# Substitutions in a nanobody designed against ribosomal protein uS17

The starting design is a 118-residue nanobody, modelled lying across the β-strands of its target, the bacterial small ribosomal subunit protein uS17.

Target: MGKKELVGVVVSTYMKTAVVKVERITHHPLYLKQMKTFTKYYAHDENNQAKVGDVVKIRQTRPLSKLKRWRIVEILGGGE

Starting design: EVQLVESGGGLVQPGGSLTLSCAASGNGVRSYYMAWYRQAPGKKRELVAGIYVLGSADLMDSVKGRFTISRDNAKNSVYLQMNSLRAEDTAVYYCAARRIFAAEYPYWGQGTLVTVSS

Predicted structure:
């Protein structure tokens, strides 16, 4: 089973769920162009450990709900 | 605070190679996006390469195929491998760090000079 991992920032939480924004940089062919976008992911947080602002590692999992296809596997640093 | 110290710069012939290192210290450095910038005399500082915590790298077109960026989170260090160096690569190379989603880089090293000349 392929286990894709991503790192992002928790932007909101509710029961056993963290909404995580993952930054993406796209390479533009034009000089000095880095464009930053984000994608939101819904990650399972069984013990409600994540807080808004935390930097977290999430790992792909089978769907736990309509939107929740990821889980938090590590909190890398706290938010401010 | 995050502190960044570059090393590995020097004088090299065209076509040569150098490896630059950036040692990072401070709270939370493992969660930072890390980048190399360079500034040639009289020019704007420009992005060369960046790397995410999990090793996903982004290289500017001007250096693709010649430069590689890597990261060793156990040593809190980022490396820029520079191959097939050209005169236009001559610049002071700076290591920079930011949190993901930050608009700007608050932390910079002092820079390391790379001179590509015969």
């Amino acid at each position: 089973m392929g286990k894709k991992e991503l790192v992002g920032v928790v932007v909101s939480t509710y029961m056993k769920t963290a909404v995580v924004k993952v930054e993406r940089i796209t390479h533009h062919p034009l000089y000095l162009k880095q464009m930053k976008t984000f994608t939101k992911y819904y990650a399972h947080d069984e013990n409600n450990q994540a807080k808004v602002g935390d930097v977290v590692k999430i790992r792909q999992t089978r769907p736990l709900s309509k939107l929740k296809r990821w889980r938090i596997v590590e909190i890398l640093g706290g938010g401010e | 605070e995050v502190q960044l110290v570059e090393s590995g710069g020097g004088l090299v012939q065209p076509g040569g190679s150098l490896t630059l290192s950036c040692a990072a210290s401070g709270n939370g450095v493992r969660s930072y996006y890390m980048a190399w910038y360079r500034q040639a005399p009289g020019k704007k500082r420009e992005l060369v390469a960046g790397i995410y915590v999990l090793g996903s790298a982004d290289l500017m077109d001007s250096v693709k195929g010649r430069f590689t960026i890597s990261r060793d989170n156990a040593k809190n260090s980022v490396y820029l491998q520079m191959n097939s160096l050209r005169a236009e690569d001559t610049a002071v190379y700076y290591c920079a760090a930011r949190r993901i989603f930050a608009a700007e880089y608050p932390y910079w090293g002092q820079g390391t000079l790379v001179t590509v000349s015969s």

Numbering runs sequentially along each chain, without an antibody scheme. In the nanobody's CDR3, Phe101 rests among target Val9, Lys21, Val22, Glu23 and Phe38, while Arg98 forms a salt bridge with target Glu23. CDR2 stretches from target Val7 to His27, flanked by CDR1 and framework contacts.

All structures and binding effects here are computed and would need confirming by experiment. Each variant is built on and compared with the reference, the best design so far.

1. Tyr52 hydrogen-bonds to target Glu23, and Asp58 to target His27 and Gln34. Would I regret ordering lysine in place of Tyr52 with histidine in place of Asp58? Probably; predicted binding gets worse. No reliable complex emerges, so neither substitution can be singled out.

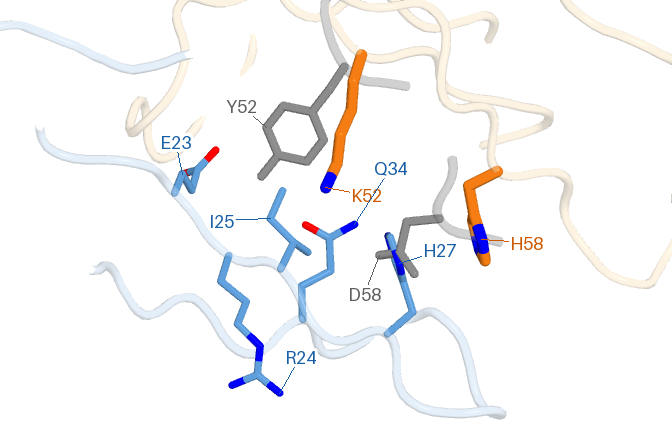
Lysine for Tyr52 and histidine for Asp58 (old side chains gray, new orange), with target Glu23, Ile25, His27 and Gln34 in blue. These views use one predicted model apiece and draw its polar contacts as dashes; some don't hold up in repeat predictions, and the text doesn't count them.

2. Ala103 only grazes target Lys36. What is the binding consequence of isoleucine in place of Ala103? Reduced predicted binding. The nanobody's placement becomes uncertain; a bulky hydrocarbon may be a poor neighbour for that charged lysine.

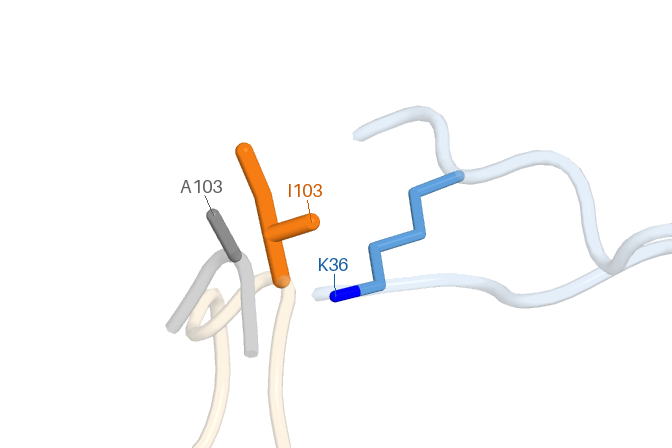
Isoleucine for Ala103, with target Lys36.

3. Asp58 bonds to target His27 and Gln34, while Arg99 brushes target Val55, Gly78 and Glu80. Is glutamate in place of Asp58 with aspartate in place of Arg99 an improvement? No, a predicted regression. Without a dependable structure, the longer acid and the charge reversal both remain possible causes.

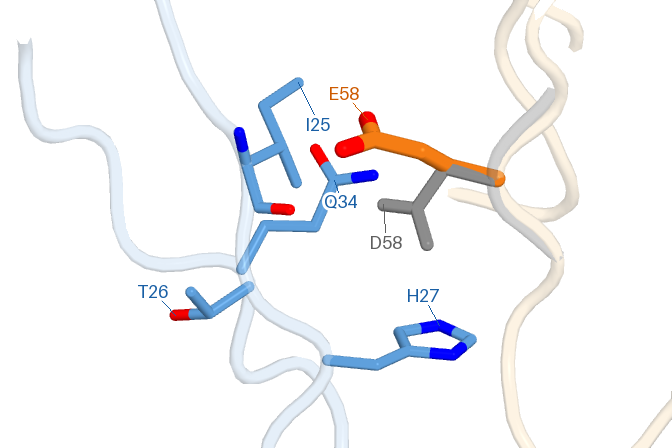
Glutamate for Asp58, overlaid on the earlier design's pose, with target Ile25, His27 and Gln34.

4. Tyr52 and Arg98 both engage target Glu23. Does glutamate in place of Tyr52 with glycine in place of Arg98 favour binding or disfavour it? The prediction disfavours it. The arrangement is unresolved, but removing a positive charge and adding a negative one plausibly repels target Glu23.

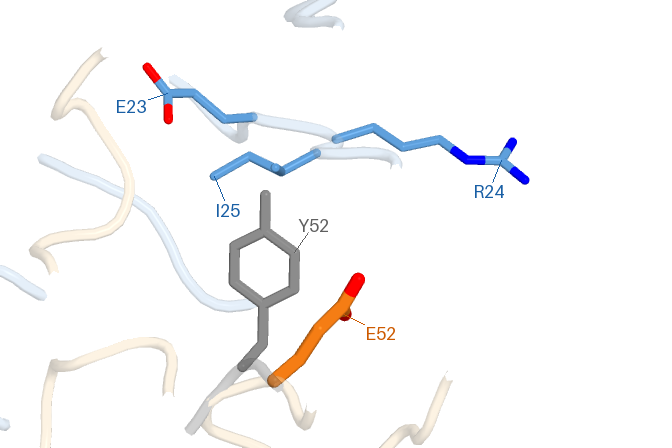
Glutamate for Tyr52, with target Glu23, Arg24 and Ile25.

5. Tyr33 leans against target Ile25. Would I regret ordering isoleucine in place of Tyr33? Not really; predicted binding is about the same, and the reference stands. Ile33 skims target Glu23 and the nanobody shifts, losing hydrogen bonds from Tyr52 to target Glu23 and Asp58 to target His27. New packing against target Val7 and Leu76 may compensate.

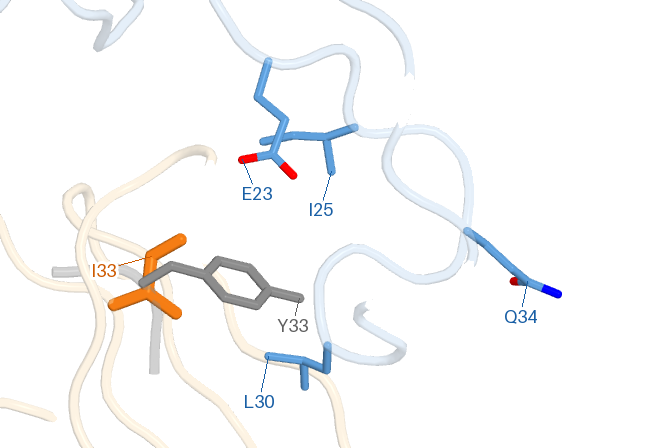
Isoleucine for Tyr33, with target Glu23, Ile25, Leu30 and Gln34.

6. Ser31 sits against target Val55. What does leucine in place of Ser31 mean for binding? Computed binding is essentially unaltered, so serine stays. Leu31 meets target Leu76 instead, perhaps offsetting the loss of Tyr52's hydrogen bond to target Glu23.

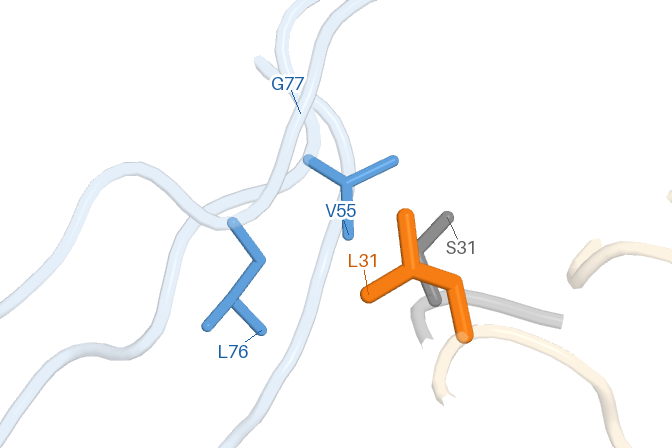
Leucine for Ser31, with target Val55, Leu76 and Gly77.

7. Tyr33 contacts target Ile25, and Leu54 nestles among target Glu5, Leu6, Val7 and Lys57. Does threonine in place of Tyr33 with tryptophan in place of Leu54 improve binding? No, it is predicted to worsen it. Tryptophan may be too large here, but the docking is uncertain and threonine could contribute.

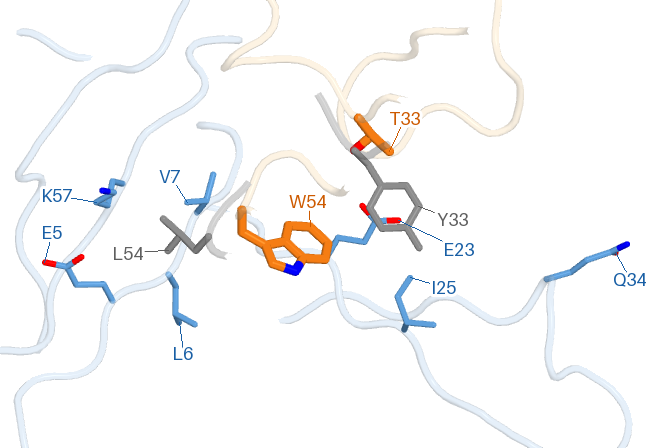
Threonine for Tyr33 and tryptophan for Leu54, with target Glu5, Val7, Ile25 and Lys57.

8. Ala103 makes only glancing contact with target Lys36. Does aspartate in place of Ala103 favour binding or disfavour it? It favours predicted binding, and this variant becomes the reference. Asp103 forms a salt bridge with target Lys36. Since isoleucine fares worse here, complementary charge is a likelier explanation than added size.

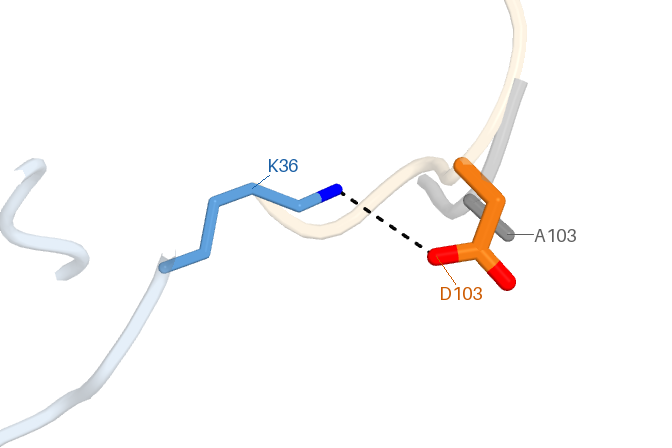
Aspartate for Ala103, with target Lys36.

9. Arg99 now skims target Gly78, while Phe101 covers the patch around target Val9 and Phe38. Would I regret ordering tyrosine in place of Arg99 with leucine in place of Phe101? Probably; modelled binding weakens. Tyr99 hydrogen-bonds to the backbone of target Gly79 and touches target Glu80. Leu101 gives up packing against target Val22 and Glu23, and Val53 against target Val7. These losses may outweigh the gains, though neither substitution is isolated.

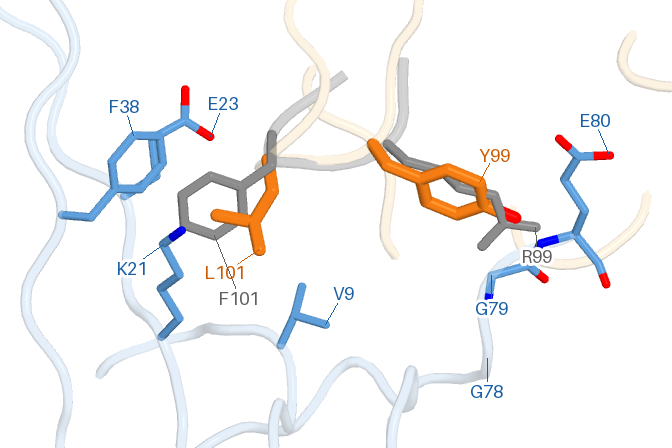
Tyrosine for Arg99 and leucine for Phe101, with target Val9, Phe38, Gly79 and Glu80.

10. Leu59 has only marginal contact with target His27. How does serine in place of Leu59 affect binding? Predicted binding is reduced. No trustworthy placement results, and so slight a contact does not explain the decline.

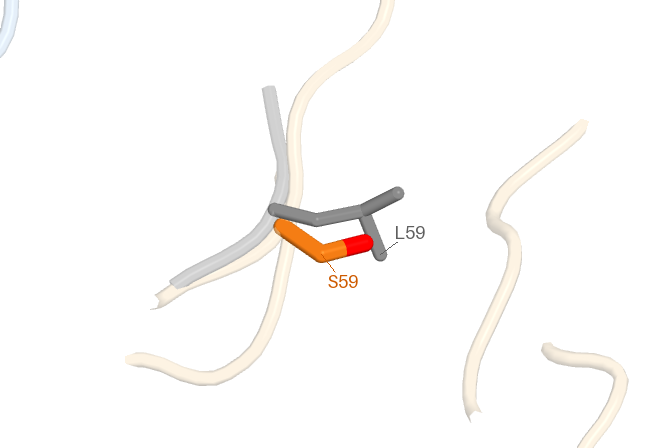
Serine for Leu59, overlaid on the earlier design's pose, with no target residue near enough to draw.

11. Val53 rests on target Val7, and Phe101 on the patch around target Val9. Is proline in place of Val53 with leucine in place of Phe101 an improvement? Yes, a predicted improvement, and both enter the reference. Pro53 lightly touches target Val7 and Leu76. Leu101 retains target Val9, Lys21 and Phe38, plus a backbone hydrogen bond to target Glu23. Other contacts disappear, including Arg30's salt bridge to target Glu74, so contacts do not explain the gain. Leu101 also occurs in variant 9, suggesting its companion matters; proline may stiffen CDR2.

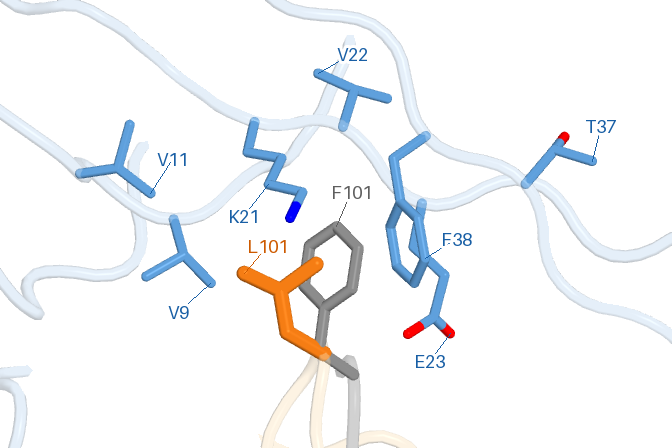
Leucine for Phe101, with target Val9, Lys21, Glu23 and Phe38.

12. Ser31 now contacts target Val55 and Leu76, and Ile100 meets target Val9 and Glu23. Does threonine in place of Ser31 with leucine in place of Ile100 favour binding or disfavour it? The computation favours it, and both are carried forward. Thr31 keeps serine's partners, while Leu100 brushes target Val7, Val9, Glu23 and Val55. Pro53 settles against target Val7 and Leu54 against target Leu6, suggesting better overall seating, for which neither substitution can claim sole credit.

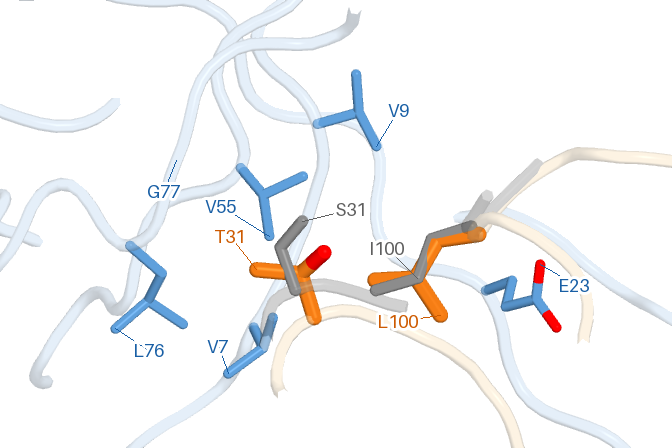
Threonine for Ser31 and leucine for Ile100, with target Val7, Val9, Val55 and Leu76.

13. Tyr52 contacts target Glu23 and Ile25, and Asp103 pairs with target Lys36. Would I regret ordering isoleucine in place of Tyr52 with arginine in place of Asp103? Probably; binding is expected to weaken. Ile52 lies against target Val7, neighbouring CDR2 contacts rearrange, and Arg103 scarcely reaches target Lys36. Trading a salt bridge for like charges is a plausible cost, although isoleucine may share the blame.

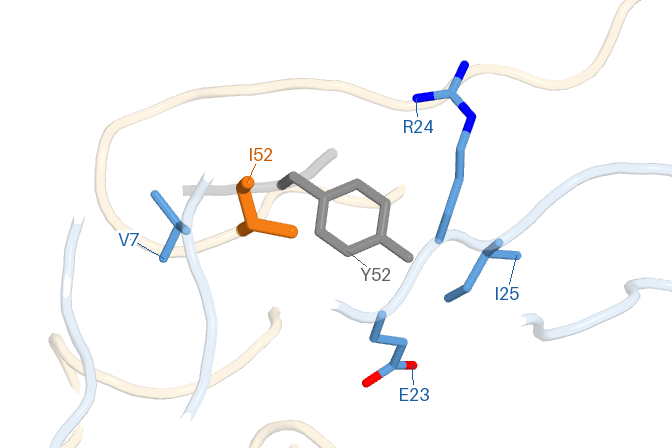
Isoleucine for Tyr52, with target Val7, Glu23 and Ile25.

14. Tyr52 hydrogen-bonds to target Glu23 and lies against target Ile25. What is the binding consequence of asparagine in place of Tyr52? Enhanced predicted binding, making this the reference. Asn52 merely grazes target Val7, while Arg99 gains contact with target Glu80. Tyrosine's contacts appear dispensable; a smaller, neutral side chain may let the loops settle better, though local contacts do not establish why.

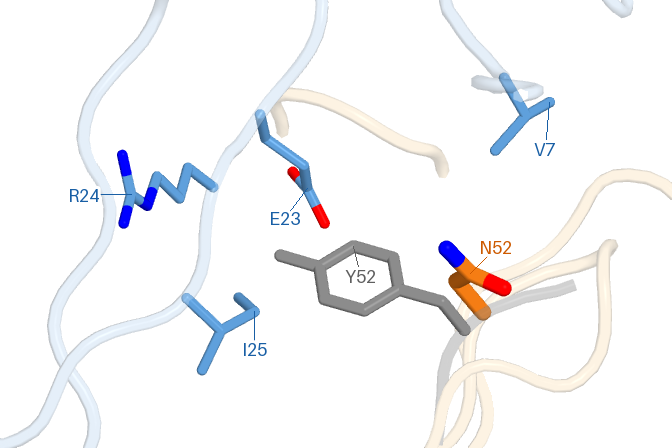
Asparagine for Tyr52, with target Val7, Glu23 and Ile25.

15. Asn52 just reaches target Val7. Is glutamate in place of Asn52 an improvement? No, a computed regression. Glu52 finds no lasting partner, and Leu100 loses its packing against target Val7. Repulsion from target Glu23 would fit both this result and variant 4.

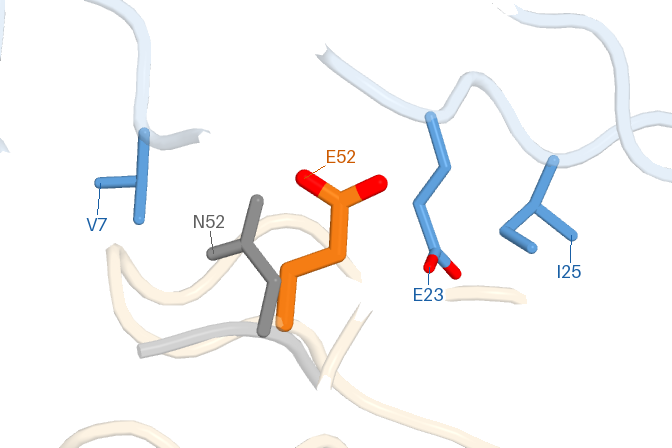
Glutamate for Asn52, with target Val7, Glu23 and Ile25.

16. Pro53 sits on target Val7, and Leu101 on target Val9, Lys21 and Phe38. Does threonine in place of Pro53 with tryptophan in place of Leu101 favour binding or disfavour it? The prediction strongly disfavours it. Both positions keep their partners and Met60 gains target Leu32, but Arg30 loses its salt bridge to target Glu74 and its hydrogen bond and packing with target Leu76. Extra bulk or a looser CDR2 might displace CDR1; the two cannot be separated.

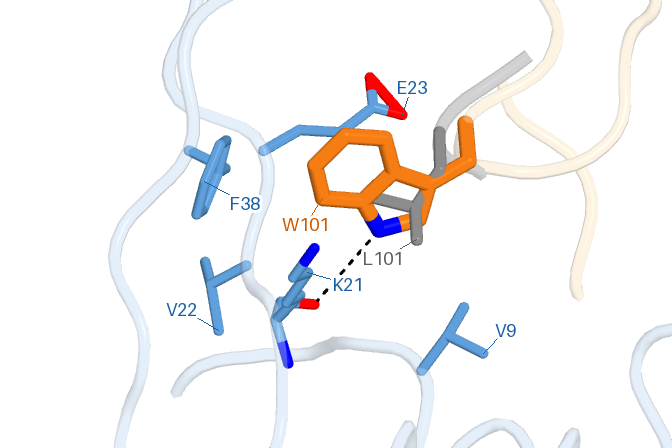
Tryptophan for Leu101, with target Val9, Lys21, Glu23 and Phe38.

The best design overall is variant 14, predicted to bind far better than the start. It carries Thr31, Asn52, Pro53, Leu100, Leu101 and Asp103, and its interface is modelled with confidence.

Final design: EVQLVESGGGLVQPGGSLTLSCAASGNGVRTYYMAWYRQAPGKKRELVAGINPLGSADLMDSVKGRFTISRDNAKNSVYLQMNSLRAEDTAVYYCAARRLLADEYPYWGQGTLVTVSS

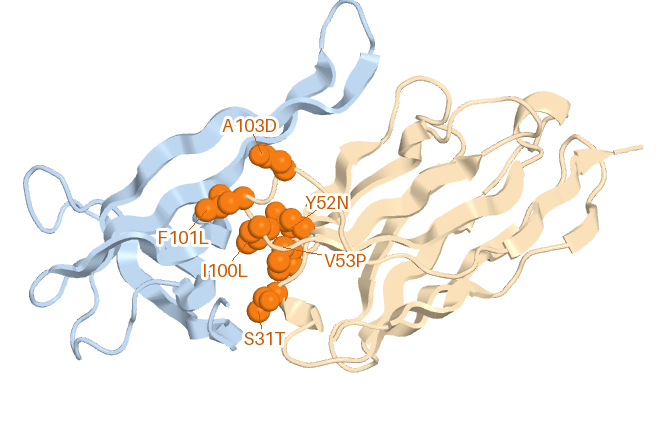
The final complex, with the target pale blue, the nanobody pale orange and side chains that differ from the start as orange spheres.

Against uS17, the predictions favour medium-sized aliphatic side chains over the strand surface: Pro53 and Leu54 around target Val7, Leu100 along target Val7 to Val9, and Leu101 against target Val9, Lys21 and Phe38. Thr31 covers target Val55 and Leu76, although that position also tolerates serine or leucine.

Around this patch they favour complementary charges, most clearly Asp103 opposite target Lys36. The final model also pairs Arg98 with target Glu23, Arg30 with target Glu74 and Arg99 with target Glu80. Asp58 hydrogen-bonds to target His27 and Gln34, and the CDR3 backbone to target Glu23 and Lys36. At nanobody position 52, small, neutral asparagine does best among the residues tried.

The predictions argue against glutamate at nanobody position 52, isoleucine at 103 and serine at 59. Less certainly, because the evidence comes from paired substitutions, they discourage tryptophan at 54 or 101, arginine at 103, and replacing Asp58, Arg98 or Arg99.